The nanobody covered a patch of strands on a PTS sugar transporter from Flaviflexus, where exposed valines and a histidine lay among polar side chains, bordered by loops and the charged edge of a helix. All structures and effects on binding came from computer prediction, not measurement.

Target sequence: MEKADSLVAALGGRENITRVEACITRIRVEVNALDPVSEDELKEAGAHGVVVQQNNVVQIVVGPDAEDVAEHMV

Starting nanobody: EVQLQASGGGLVQAGGSLRLSCAASRSILDLLLMGWYRQAPGKQRELVASITIYGDIFYPDSVKGRFAISRDNAENTVYLQMNSLKPEDTAVYYCNTFDNDDREFWGQGTQVTVSS

In silico complex, binder last:
């Protein structure tokens, strides 16, 4: 899935991702480091909102296909 | 805890407008995202608008250009202005939010019915 691959790349690649969860329209991602995470690339990949939290959590609003997208990010 | 109260639904003719309100029981300044969803009978609940704590707004293509989300931080309320309504917009509309602890809260729905 191209959207899922683009989001993974914007998060610093699969090696930076430790957990992915979906809720309706958003994807909650836990990462090893925030430095490689690019909000601009997330928005280009289809994110309509990005909330970066200090505990290495990135919340991404992607739309109604969030669960399907998240399944392809793992 | 956050309690959300959605209101403003009703019956309207196609081409008409309605404004929905979602009043929160506490300050919305700490809520990471506020969203409006709708669900028609026999269908899955779908997002129709969202606004983040930073003010970033999203609309799906089905409502883009017709719906507008806004918030009033002083009133702890989020609005959905719905213009150019169509019969396919008929649904129960819900608001929701999530906080810093990943707790998700939903309001009860408000019915919107658009007649042809």
């Amino acid at each position: 899935m191209e959207k899922a691959d683009s989001l993974v790349a914007a998060l610093g690649g699969r090696e930076n991702i430790t957990r992915v969860e979906a809720c309706i329209t958003r994807i909650r991602v836990e990462v090893n480091a925030l430095d490689p995470v690019s909000e601009d690339e997330l928005k280009e990949a289809g994110a309509h909102g990005v909330v970066v939290q200090q505990n290495n959590v990135v919340q991404i609003v992607v739309g109604p296909d969030a669960e399907d997208v998240a399944e392809h990010m793992v | 805890e956050v309690q959300l109260q959605a209101s403003g639904g009703g019956l309207v003719q196609a081409g008409g407008s309605l404004r929905l309100s979602c009043a929160a029981s506490r300050s919305i300044l700490d809520l990471l995202l506020m969203g409006w969803y709708r669900q028609a009978p026999g269908k899955q609940r779908e997002l129709v608008a969202s606004i983040t704590i930073y003010g970033d707004i999203f609309y799906p293509d089905s409502v883009k250009g017709r719906f507008a989300i806004s918030r009033d931080n002083a009133e702890n309320t989020v609005y959905l202005q719905m213009n150019s309504l169509k019969p396919e917009d008929t649904a129960v509309y819900y608001c929701n939010t999530f906080d810093n602890d990943d707790r998700e809260f939903w309001g009860q729905g408000t019915q919107v019915t658009v007649s042809s």

Residues were numbered sequentially along each chain, not by an antibody scheme.

Round 1 made L33Y and D102Y in the nanobody. L33 had rested on target V61, while D102 in CDR3 had formed a salt bridge with target R28 and a hydrogen bond to Q59. Predicted affinity rose, and both mutations entered the parent sequence. In a shifted pose, Y33 still met target V61, and Y102 lay against target E21 and R28, hydrogen-bonding to the arginine. Nanobody L47 gained contact with target H48, though Y37 lost its hydrogen bond to target T25. Tyrosine's broad ring and polar tip may have suited this mixed surface, but neither mutation was tested alone.

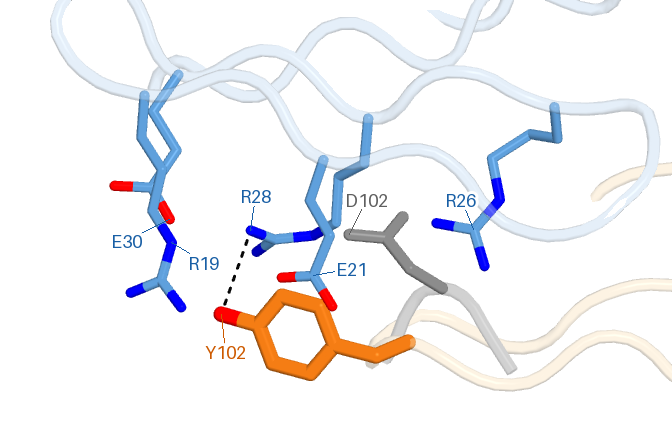
D102Y near target E21, R26 and R28, with the old binder laid onto the new pose (old side chain gray, new orange, target residues blue). Each close-up shows one of several predicted models, with close polar atoms joined by dashes; the discussion ignores those that don't recur across predictions.

Round 2 combined S50N, Y54W, R103E and E104T. S50 and R103 had only grazed the target, whereas Y54 had contacted its V51 and the V52 backbone, and E104 had covered its I24 and hydrogen-bonded to T25. Predicted affinity fell sharply. No reliable pose emerged, but threonine may have been too short to preserve the glutamate's bonds.

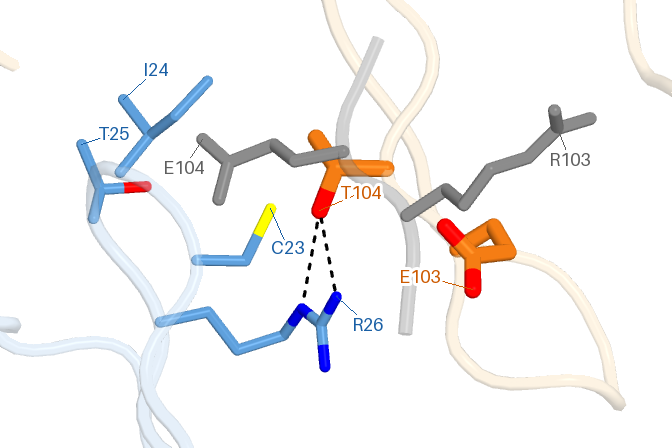
E104T and R103E beside target C23, I24, T25 and R26.

L32R, S50D and Y54I followed in round 3. L32 had leaned on target V51 and Q59, Y54 had shared V51, and S50 had brushed target H48. This variant was a much poorer predicted binder. Its placement was uncertain, perhaps because new charges were costly to bury near nonpolar surface.

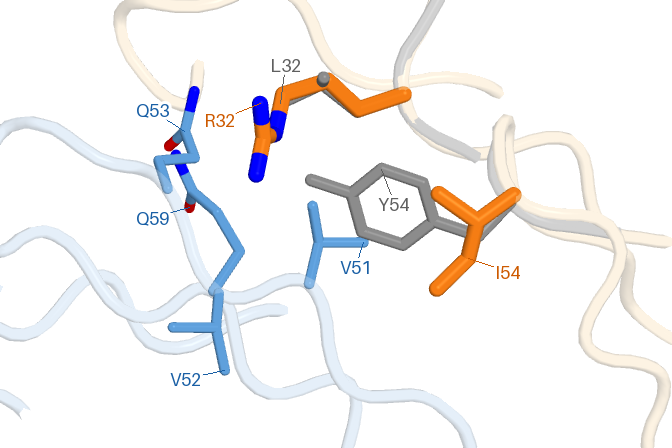
L32R and Y54I overlaid on the parent pose, near target V51, V52, Q53 and Q59.

Round 4 changed two CDR2 aromatics through Y54W and F58L, whose original rings had sat on target V51 and H48, respectively. The pair was expected to hurt binding. W54 kept the hydrogen bond to the target's V52 backbone but lost the V51 packing, and L58 only skimmed target A47 and H48. Looser packing at either site could explain the result.

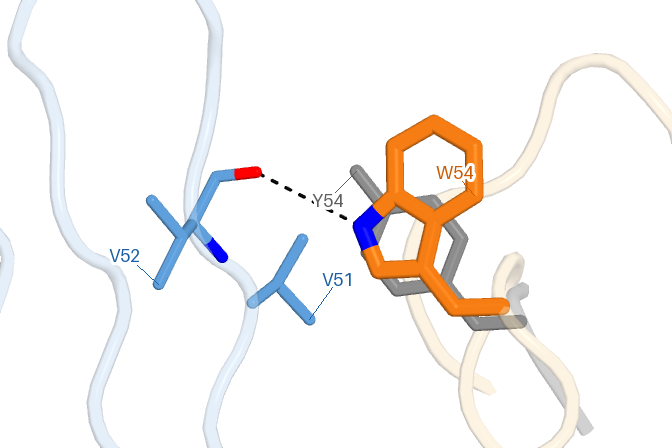
Y54W next to target V51 and V52.

In round 5, L32A and Y54Q replaced two side chains that had both pressed against target V51. Predicted affinity was lower. The complex could not be modelled with confidence, though reduced nonpolar cover over that valine was a plausible cause.

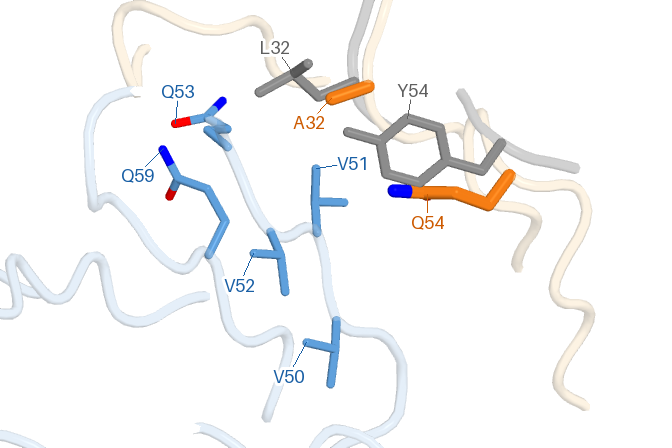
Y54Q and L32A with target V50 to Q53 and Q59.

Round 6 introduced I57T, V58 in place of phenylalanine (F58V), and F98I. I57 had made no lasting contact, F58 had met target H48, and F98 had lain across target R26, Q59 and V61. The design was predicted to bind far better and became the parent sequence. The pose moved again: V58 reached target K43 as well as H48, while I98 made only light contacts. Y33 gained target H48 and G49, and framework Y37 hydrogen-bonded to H48, although some contacts with target T25, V51 and Q53 were lost. Smaller side chains may have let the nanobody settle around the histidine, but the credit belonged to the set.

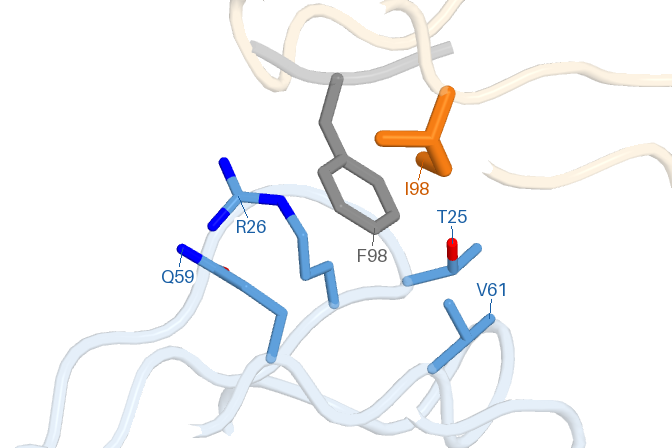
F98I among target T25, R26, Q59 and V61.

Round 7 tried Y54H, D56Y, I98T and Y102R. Y54 had rested on target V51, and D56 and I98 had made glancing contacts. Y102, in the new parent, had met target Q53 and Q59, with hydrogen bonds to Q53 and R26. Predicted affinity was far lower. There was no dependable pose to inspect, but an arginine near target R26 and R28 may have been repelled.

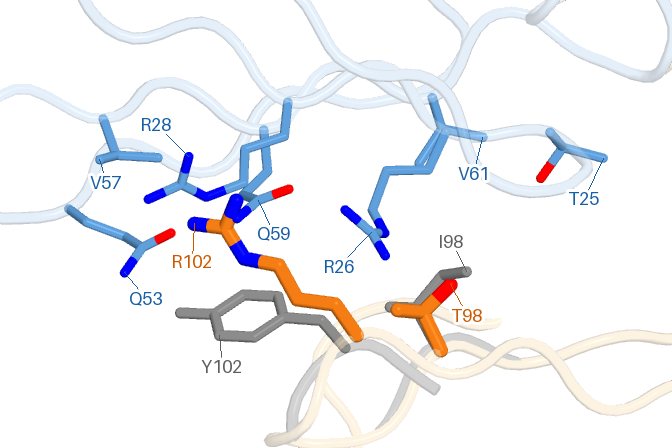
Y102R and I98T overlaid on the parent pose, near target R26, R28, Q53, Q59 and V61.

Round 8 paired Y102R with L32P, at a leucine that by then only brushed target V51. Predicted affinity fell steeply. The binding mode was unresolved, and either the added positive charge or proline's constraint on CDR1 could have been responsible.

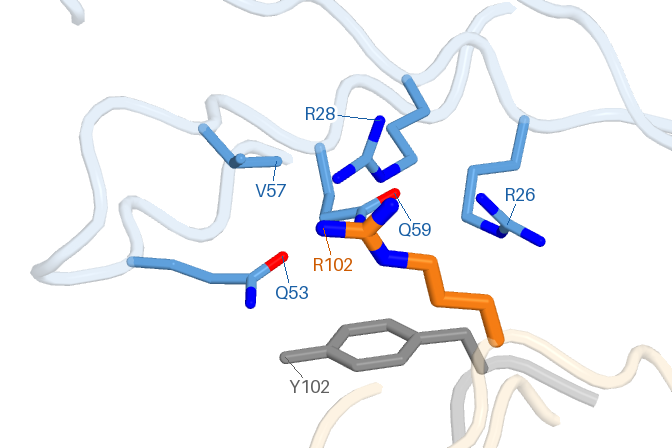
Y102R overlaid on the parent pose, with target R26, R28, Q53 and Q59.

Y33V, V58D and E104Q made up round 9. Y33 had spanned target H48, G49 and V61, V58 had met target K43 and H48, and E104 had bonded to target T25. Together they were expected to hurt binding badly. No convincing pose remained, probably because three contact sites were disturbed at once.

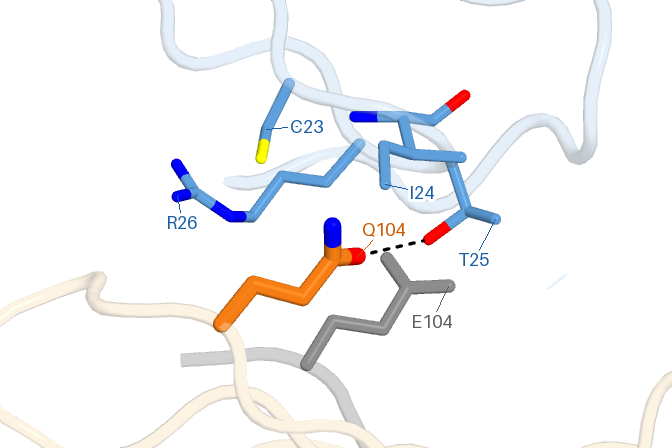
E104Q beside target C23, I24, T25 and R26.

Round 10 brought L32I, T52I and N96W. T52 had sat against target G49, while L32 and N96 had lightly touched target V51 and T25, respectively. The variant was predicted to bind much worse. Crowding by the larger residues at 52 and 96 was possible, but no trustworthy contacts were available to confirm it.

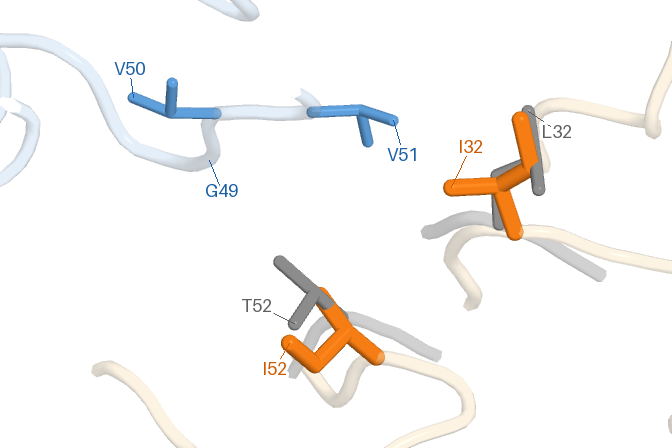
T52I and L32I near target G49, V50 and V51.

In round 11, Y33F, T52V and Y102K removed hydroxyls from two residues touching target G49 and replaced the ring lying on target Q53 and Q59. Predicted affinity fell a long way. With the pose in doubt, the missing hydroxyls could not be separated from the effect of another positive charge at 102.

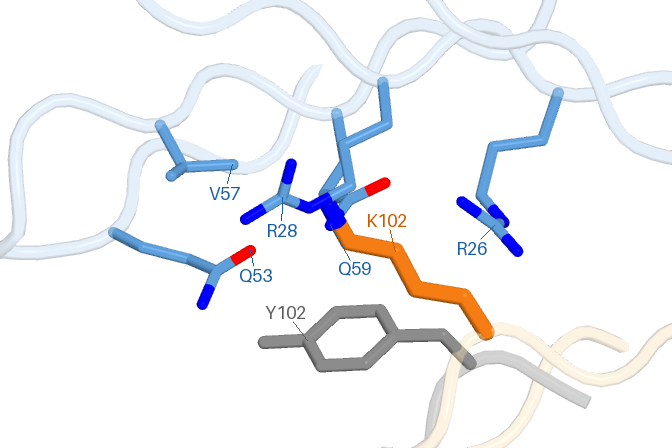
Y102K overlaid on the parent pose, near target R26, R28, Q53 and Q59.

Round 12 applied Y33S, Y54R, D56P and Y102N, exchanging the tyrosines on target H48, V51 and Q59 and the aspartate near target K43. The result was a far poorer predicted binder. It found no clear placement, plausibly because three rings' worth of contact surface had gone.

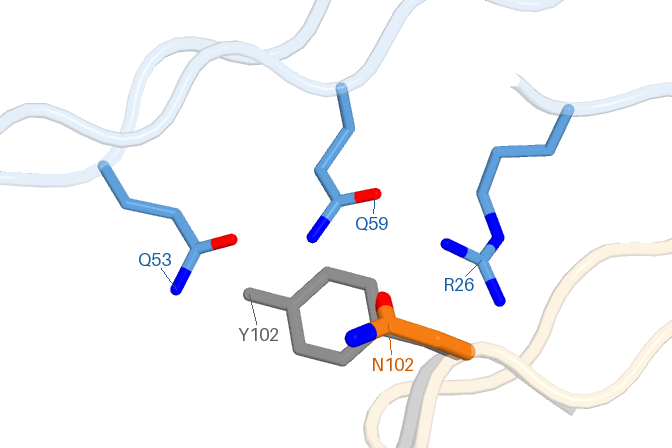
Y102N overlaid on the parent pose, with target R26, Q53 and Q59.

Round 13 tested Y33P and D56L, at the tyrosine covering target H48, G49 and V61 and the aspartate grazing target K43. Predicted affinity was much lower. The pose was unreliable, but proline could not supply the ring's surface and may have distorted the backbone.

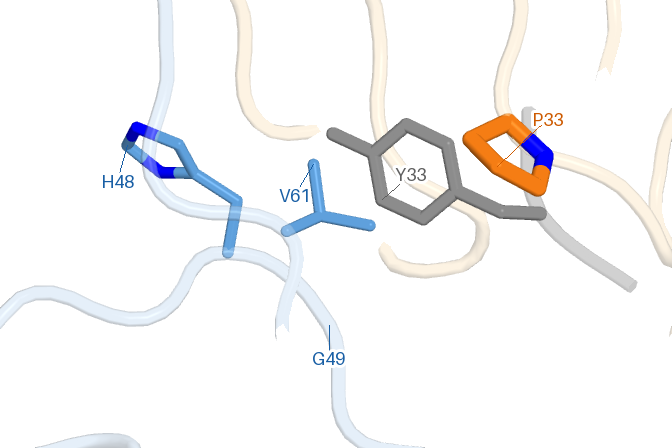
Y33P facing target H48, G49 and V61.

Round 14 placed charges through Y33K, Y54D and N96R. The tyrosines had covered the target from H48 to V51, and N96 had just reached target T25. The set was expected to hurt binding severely. No firm pose was obtained, and the cost of stripping water from the new charges was one possible reason.

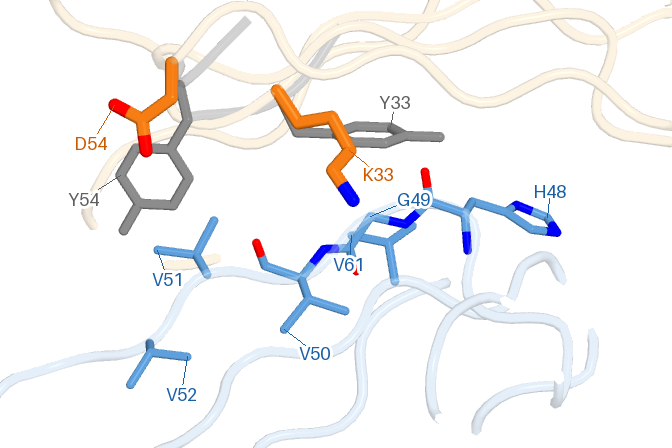
Y33K and Y54D overlaid on the parent pose, along target H48 to V52 and V61.

Y33K returned in round 15 with I98V, which trimmed a residue in faint contact with target T25, R26 and V61. This design too was predicted to bind far worse. Its placement was again doubtful. Loss of the Y33 ring seemed the likelier cause, although it was not isolated.

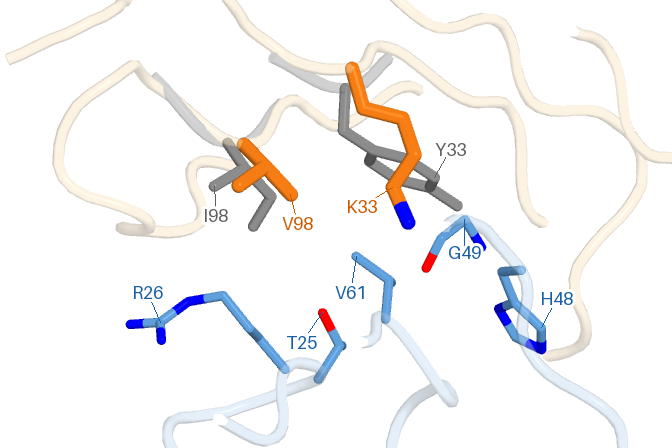
Y33K and I98V overlaid on the parent pose, with target T25, R26, H48, G49 and V61.

Round 16 combined L29A, L31F, L32A and N100D. L32 had skimmed target V51, and the others had made no persistent contact. Predicted affinity was higher, and all four mutations were kept. A32 still only brushed V51, and the other three remained without stable partners. Y102 gained packing against target R26 and lost its hydrogen bond to Q53. These contacts did not clearly explain the gain, which may have come from loop shape. The tolerance of L32A here pointed toward Y54Q as the problem in round 5, though the parent had differed.

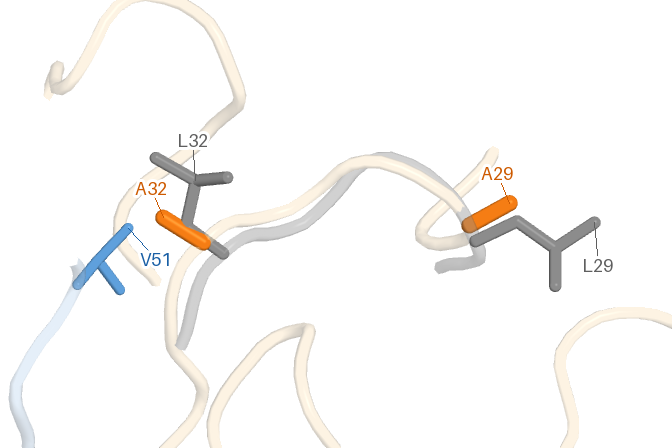
L32A and L29A with target V51.

This last variant was the best overall, a far better predicted binder than the start, with a confidently modelled interface. It carried L29A, L31F, L32A, L33Y, I57T, F58V, F98I, N100D and D102Y.

Final nanobody: EVQLQASGGGLVQAGGSLRLSCAASRSIADFAYMGWYRQAPGKQRELVASITIYGDTVYPDSVKGRFAISRDNAENTVYLQMNSLKPEDTAVYYCNTIDDDYREFWGQGTQVTVSS

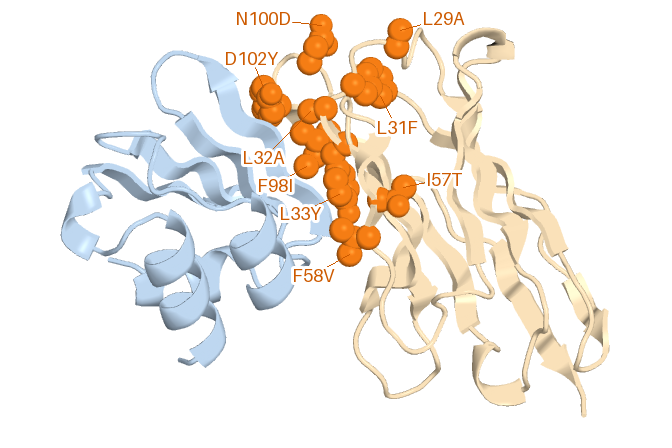
The final complex, with the target pale blue, the nanobody pale orange and side chains that differ from the start as orange spheres.

The predictions favored a binder that surrounded target H48 and G49, using tyrosines at 33 and 37, leucine at 47, small hydroxyl-bearing residues at 50 and 52, and a compact valine at 58. Around that center, they favored Y54 on target V51 and the V52 backbone, a branched nonpolar I98 on target R26 and V61, Y102 across target R26, Q53 and Q59, and E104 hydrogen-bonded to target T25. Position 32 did not need a large side chain in the final pose. Since mutations always came in groups, the warnings were less certain for any single site, but the predictions argued against replacing the tyrosines at 33 and 54, putting positive charge at 102, altering E104, adding bulk at 96, or introducing proline into CDR1 or CDR2.